Client: The target is cysteine-rich receptor-like protein kinase 42, from fabids.

Target sequence: MESRNRMFNAVVVITWYFMLKVGESAPGINMLSQGCSSYNVSSVSNFNSNLNITFGLVRTDLMNGSKKFVTEQSLSGPDSVYAMFQCRDYMSAADCIACFSAASTQIRNCSVANGARVVYDGCFLRL

Starting minibinder: NDEDDEEEFRKKEFNFMKRLYKKLEKKFDKADDKEKLADEIIQSLKTKEGRKKYFKKLGLDEKEIEELIDSPESPAADPEELSDFVKNIYKEKQ

The two are predicted to dock like this:
Amino acid sequence: MESRNRMFNAVVVITWYFMLKVGESAPGINMLSQGCSSYNVSSVSNFNSNLNITFGLVRTDLMNGSKKFVTEQSLSGPDSVYAMFQCRDYMSAADCIACFSAASTQIRNCSVANGARVVYDGCFLRL
Amino acid sequence: NDEDDEEEFRKKEFNFMKRLYKKLEKKFDKADDKEKLADEIIQSLKTKEGRKKYFKKLGLDEKEIEELIDSPESPAADPEELSDFVKNIYKEKQ
Repeated sequence: MESRNRMFNAVVVITWYFMLKVGESAPGINMLSQGCSSYNVSSVSNFNSNLNITFGLVRTDLMNGSKKFVTEQSLSGPDSVYAMFQCRDYMSAADCIACFSAASTQIRNCSVANGARVVYDGCFLRL
Repeated sequence: NDEDDEEEFRKKEFNFMKRLYKKLEKKFDKADDKEKLADEIIQSLKTKEGRKKYFKKLGLDEKEIEELIDSPESPAADPEELSDFVKNIYKEKQ
């Protein structure tokens, strides 16, 4: 318990410190939870390809529109990706894109799970 | 197998929420008092039976409704997550 808490606190402090140095006041990017499916994809390379395509489509939607709820998918090969993303209503378009960028990076910590979610106070990403 | 079942559930969840968003978006587009509509919808969604009835009234797939509202990790089963979802749509449409 204590050693895991110290490791968690150190990771949070280091991450927060780098966020302050790189992107000051990135509102809505305080992670509240993350979950990974217990089941793996069948082809890691196919999954990653679909993931990259899907995340590019989500980013394009956020840049080109005012929508706060976005769904995209990529169905090539055996490991389809279905992504849904939502920003809180009070997030600017720029903050929404920043929240997606953070969430899309963080969600890769689920590695090869065939489903995952990241929840920040300003947005969520599910796949 | 269990991997295929989980992937199929993710697909059902994705399609359900996508269609739910589109149907709610249309209702808010037509509403004169969007805040009142949002409050009424949120109240309807507080109970499992209320969610089942309301989603059926919207014309969503009854089989998917039953599968998703019974699944603890699904957004369709979480009245607080649904409340936030509805509020965000209402505010987006103001």

Consultant: Every structure and outcome here comes from comparing computed models of the complex, with nothing measured.

Client: Binder M17, in helix 1, rests against target M84. Is M17Y predicted to hurt the interaction?

Consultant: No, it should actually help, and this variant becomes the working design. Y17 still meets target M84, while binder R10 and E81 gain hydrogen bonds to target N114 and Q86, and some other contacts drop away. The benefit may come from that resettling more than from the ring itself.

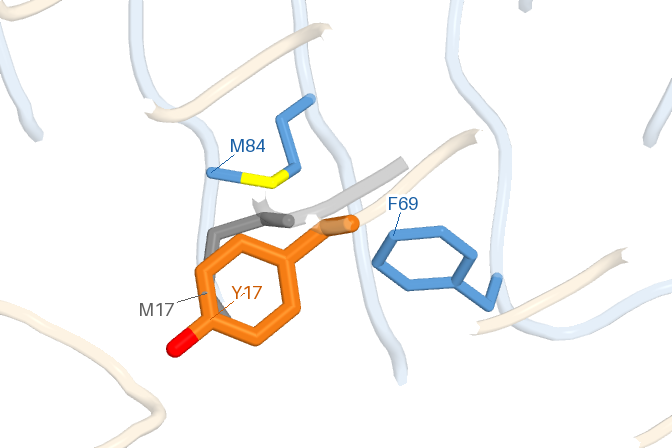
M17Y beside target F69 and M84, with the old side chain gray, the new one orange and target residues blue. Each close-up shows one of several predicted models, with close polar atoms joined by dashes; the discussion ignores those that don't recur across predictions.

Client: Binder E3 lies against target Y39, and binder Y17 against target M84. With E3D and Y17M together, would you expect a stronger or weaker binder?

Consultant: Stronger, by prediction, so both swaps enter the working design. Each position keeps its partner, and binder E73 gains contact with target R117. Since methionine is restored, E3D alone accounts for the advantage over the starting sequence. The shorter acid may fit better beside target Y39, though the contacts don't show why.

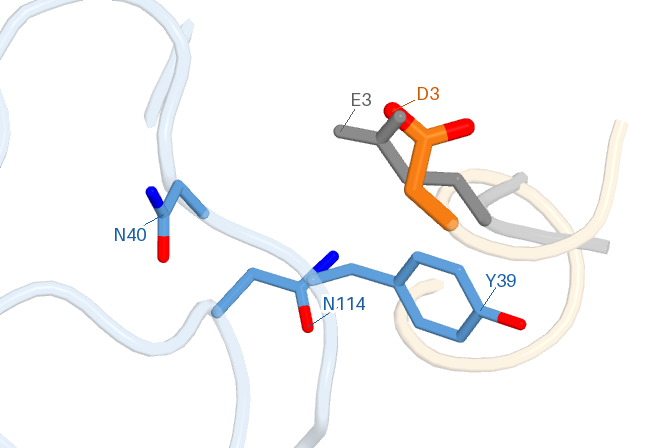
E3D with target Y39, N40 and N114.

Client: Binder E73, in a loop, forms a salt bridge with target R117 and a backbone hydrogen bond to target R126. Is the E73W variant expected to keep, gain or lose binding?

Consultant: It is predicted to lose a great deal, so E73 stays. The binder adopts a different pose, with W73 against target F8. A bulky, neutral ring probably suits this arginine-rich spot poorly, whereas an acid complements its charge.

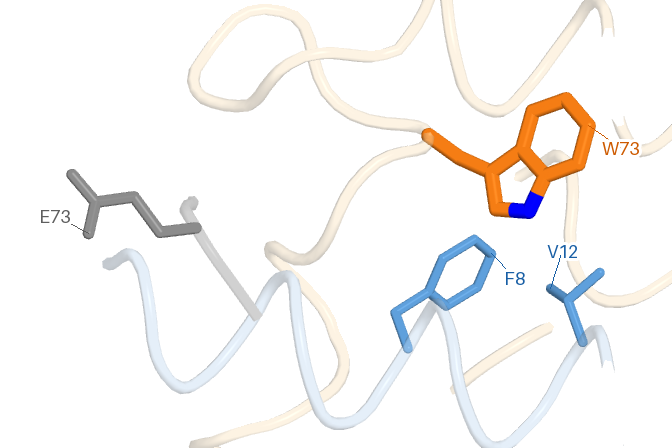
E73W near target F8 and V12, with the old binder laid onto the new pose.

Client: In helix 5, binder E81 touches target F124, pairs with target R126 and makes a backbone hydrogen bond to target Q86. Is E81F likely to harm the modelled interaction?

Consultant: No, it is predicted to help, and F81 joins the working design. It keeps the backbone bond and nestles among target F69, Q86 and F124. Binder E13 now pairs with target R126, and binder P75 shifts from that arginine to target F124. My inference is that this partly aromatic patch prefers an uncharged occupant, especially when another acid can serve the arginine.

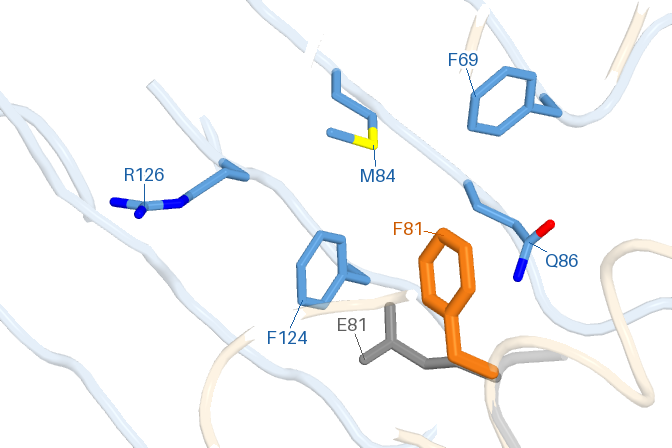
E81F among target F69, M84, Q86, F124 and R126.

Client: Binder E7 only grazes target P78. Would E7R make the predicted binding stronger or weaker?

Consultant: Neither; it comes out comparable, and the working design keeps E7. The arginine merely brushes target P78 and N114, so the position is probably too peripheral for a charge reversal to matter.

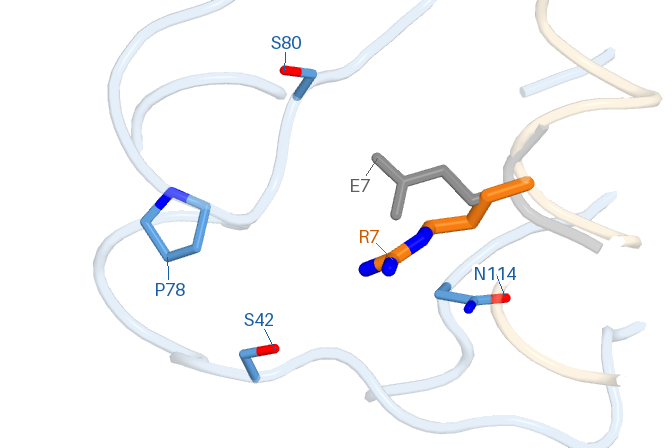
E7R with target S42, P78, S80 and N114.

Client: Binder K18 leans on target T71. Should I expect K18N to keep, gain or lose binding?

Consultant: Expect it to keep binding, without a gain that would displace K18. Asparagine stays against target T71 and adds a hydrogen bond to it. Such a bond may bring little because both partners must give up bonds to water to form it.

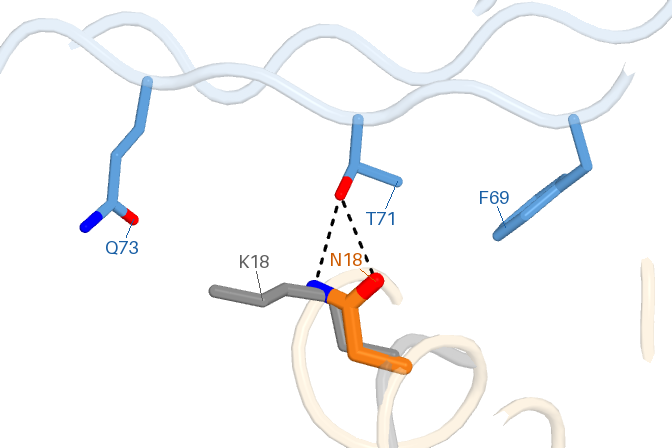
K18N beside target F69, T71 and Q73.

Client: Binder D3 contacts target Y39, and binder F81 contacts target F69, Q86 and F124. Are D3M and F81N together predicted to hurt?

Consultant: No, the interaction probably stays the same, and neither swap is carried forward. M3 has no lasting partner, but binder D4 and D5 take up contact with target Y39. N81 hydrogen-bonds to target Q86 and gives up the aromatic contacts. The new interactions may offset the lost ones, though the two swaps' effects can't be separated.

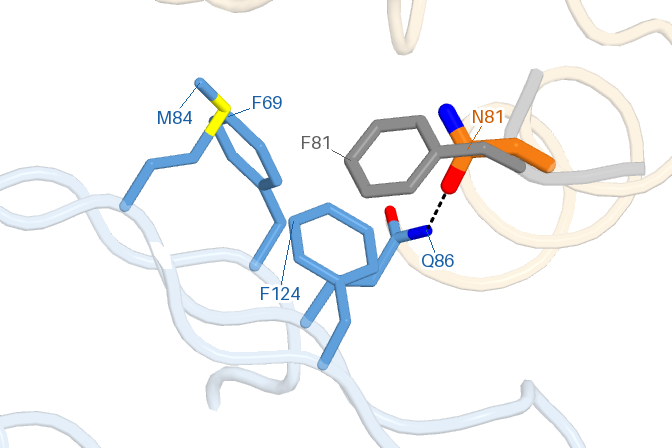
F81N with target F69, M84, Q86 and F124.

Client: Binder D3 sits against target Y39, while binder F9 just skims target R126. With D3Y and F9D, would you call the modelled binder stronger or weaker?

Consultant: Neither, so the working design stands. Y3 lies against target G35 and makes backbone hydrogen bonds with target C36 and S38, while D9 finds no stable contact. Binder D4 replaces D2 at target Y39, suggesting that this end of the helix can settle in several similarly useful ways.

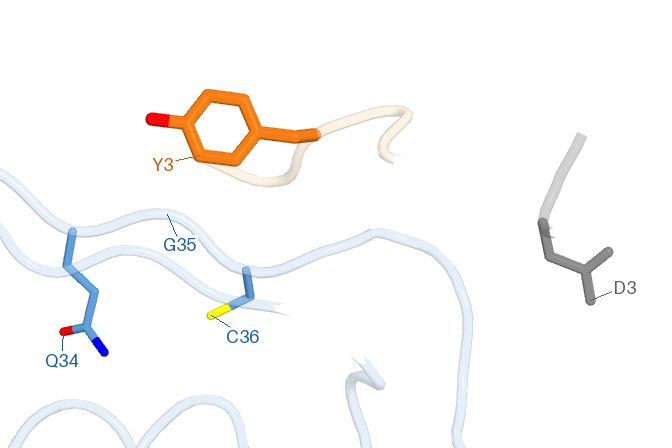
D3Y near target Q34, G35 and C36, with the old binder superimposed on the new pose.

Client: Take binder D3 again, at target Y39, along with binder K18, at target T71. Is the variant with D3F and K18T expected to keep, gain or lose binding?

Consultant: It is expected to keep it, and D3 and K18 remain. F3 touches target Y39 and N114, and T18 hydrogen-bonds to target T71. Both positions retain their partners through different chemistry, which may explain the tolerance.

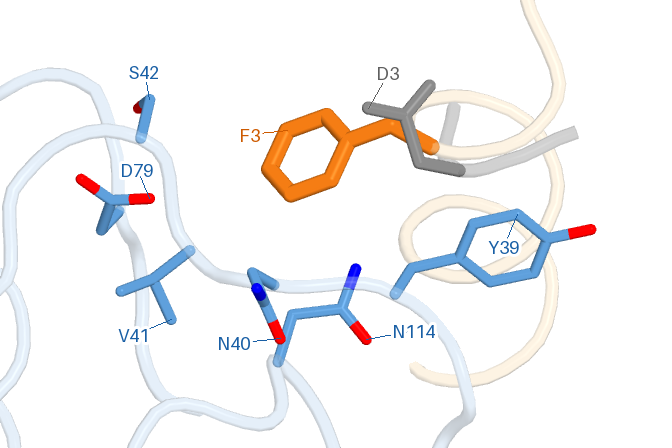
D3F with nearby target residues including Y39, N40 and N114.

Client: In the working design, binder E73 rests against target R117. Is E73D likely to damage the predicted interaction?

Consultant: No, it probably stays level, and E73 is retained. Aspartate keeps the contact and forms a salt bridge with target R117. Set beside the tryptophan result, this suggests that either acid fits, and that charge or modest size matters more than exact reach.

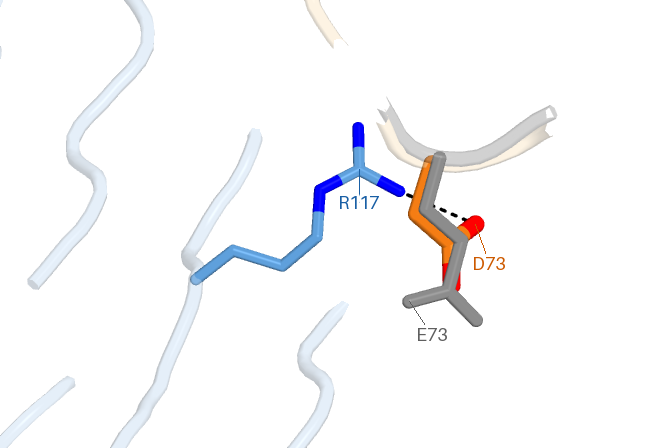
E73D beside target R117.

Client: Binder F81 sits among target F69, Q86 and F124. Would F81M alone give a stronger or weaker binder in the predictions?

Consultant: Neither; predicted binding is comparable, so F81 stays. Methionine preserves the backbone bond to target Q86 and touches target V119 and F124. A flexible hydrophobic chain can apparently stand in for the ring.

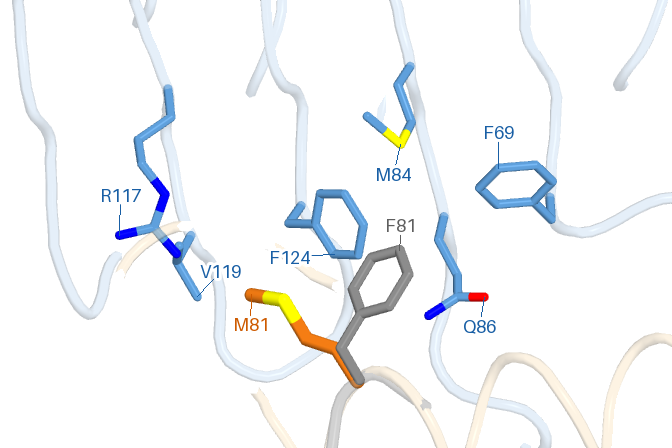
F81M among target F69, Q86, V119 and F124.

Client: Binder K11 touches target Y82, and binder F14 spreads across target T71, E72, Q73, Y82 and A83. With K11E and F14Y, is binding expected to hold, rise or fall?

Consultant: It is expected to hold, and neither swap is adopted. Both residues keep those contacts. E11 adds a hydrogen bond to target Y82, and Y14 bonds to target Q73 and the backbone of target E72. The ring's fit against these strands may already supply most of what the site offers, although neither swap is isolated.

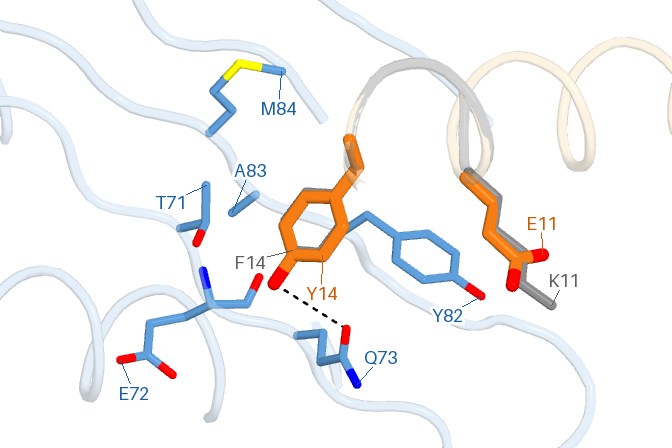
K11E and F14Y with target T71, E72, Q73, Y82 and A83.

Client: Binder N88 meets target K68 and D89 and hydrogen-bonds to the backbone of target C87. Is N88L predicted to hurt?

Consultant: No, the interaction should be much the same, and the working design keeps N88. Leucine loses the hydrogen bond but touches target K68, Q86 and D89, so added surface contact may make up for it.

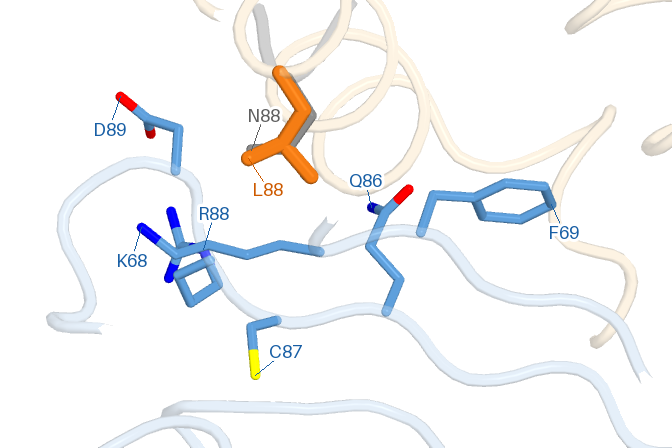
N88L near target K68, Q86, C87 and D89.

Client: Binder K87 lies alongside target D89. Would you expect K87I to bind more strongly or more weakly?

Consultant: Neither; the prediction is about level, so K87 remains. Isoleucine also contacts target D89, which suggests that the lysine's positive charge contributes little here despite the neighboring acid.

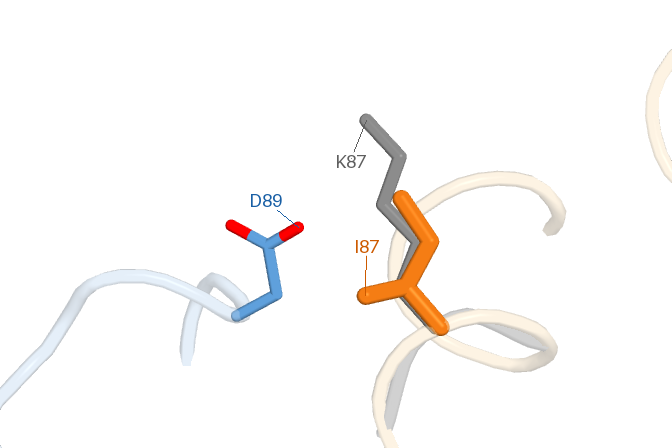
K87I beside target D89.

Client: Binder E13 has a salt bridge with target R126, and binder F81 touches target F69, Q86 and F124. Is the variant with E13Q and F81H expected to keep, gain or lose binding?

Consultant: It is predicted to keep it, leaving the working design unchanged. Q13 lies against target R126 and hydrogen-bonds to it. H81 retains target F124 and the backbone bond to target Q86, but loses target F69. Each replacement plausibly preserves enough of its predecessor's role.

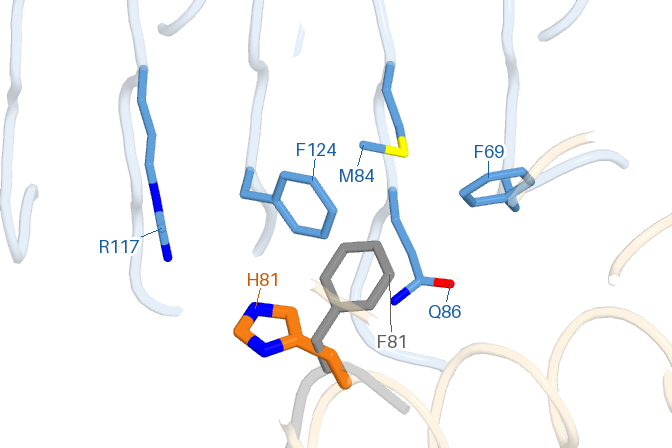
F81H with target F69, M84, Q86, R117 and F124.

Client: Binder N15 has no persistent contact with the target. Is N15K likely to hurt the computed interaction?

Consultant: No, it probably stays the same, and N15 is kept. Lysine finds no steady partner either, which is presumably why the added charge makes little difference.

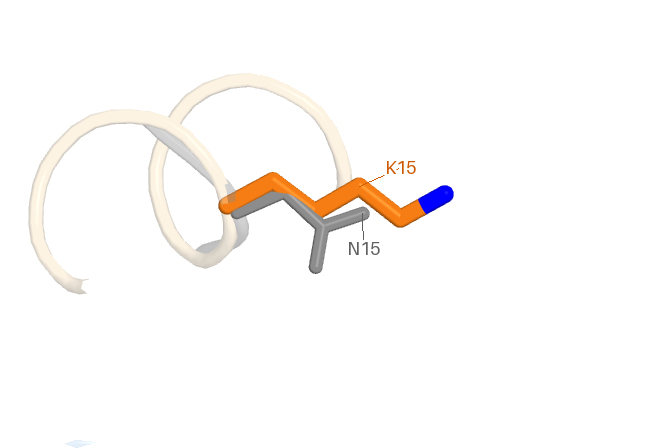
N15K, with no target residue close enough to be drawn.

Client: Which design ranks best overall?

Consultant: The working design carrying E3D and E81F, with methionine at position 17. It is predicted to bind far better than the start, and its interface is modelled with confidence.

Final sequence: NDDDDEEEFRKKEFNFMKRLYKKLEKKFDKADDKEKLADEIIQSLKTKEGRKKYFKKLGLDEKEIEELIDSPESPAADPEFLSDFVKNIYKEKQ

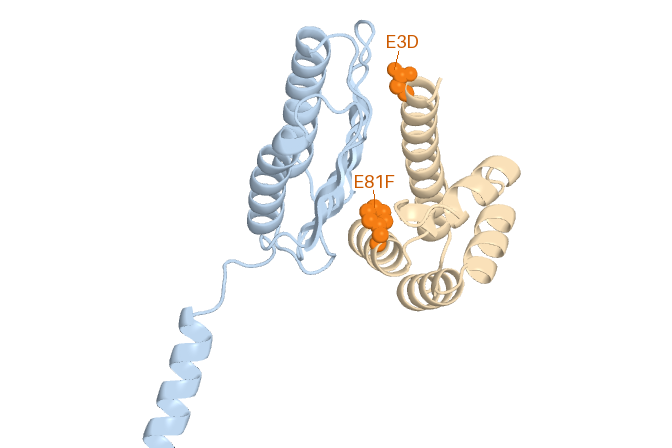
The whole final complex, with the target pale blue, the binder pale orange and the side chains from E3D and E81F as orange spheres.

Client: What does this target want from a binder?

Consultant: The predictions favor hydrophobic cover over the target's strands. Binder F14 spans the surface around target T71 and Y82, binder M17 and P75 meet target M84, and binder Y21, F81 and F85 gather at target F69. Of these, positions 21, 75 and 85 are never varied, so their roles rest on contacts alone. At binder position 81, phenylalanine beats glutamate and methionine does about as well. Asparagine and histidine also hold level in paired swaps, so avoiding the acid may matter more than having a ring.

Around that center, the models favor polar partners: binder E13 at target R126, either acid at binder position 73 by target R117, binder D84 at target R88, and binder K91 at target D89. Near target Y39, aspartate outranks glutamate at binder position 3, though larger neutral residues are tolerated in combinations.

Extra hydrogen bonds from binder positions 11, 14 and 18 bring no predicted gain in these variants, nor do charge changes at binder positions 7, 15 and 87. The clearest thing to avoid is tryptophan, and perhaps similar bulk, in place of the acid at binder position 73.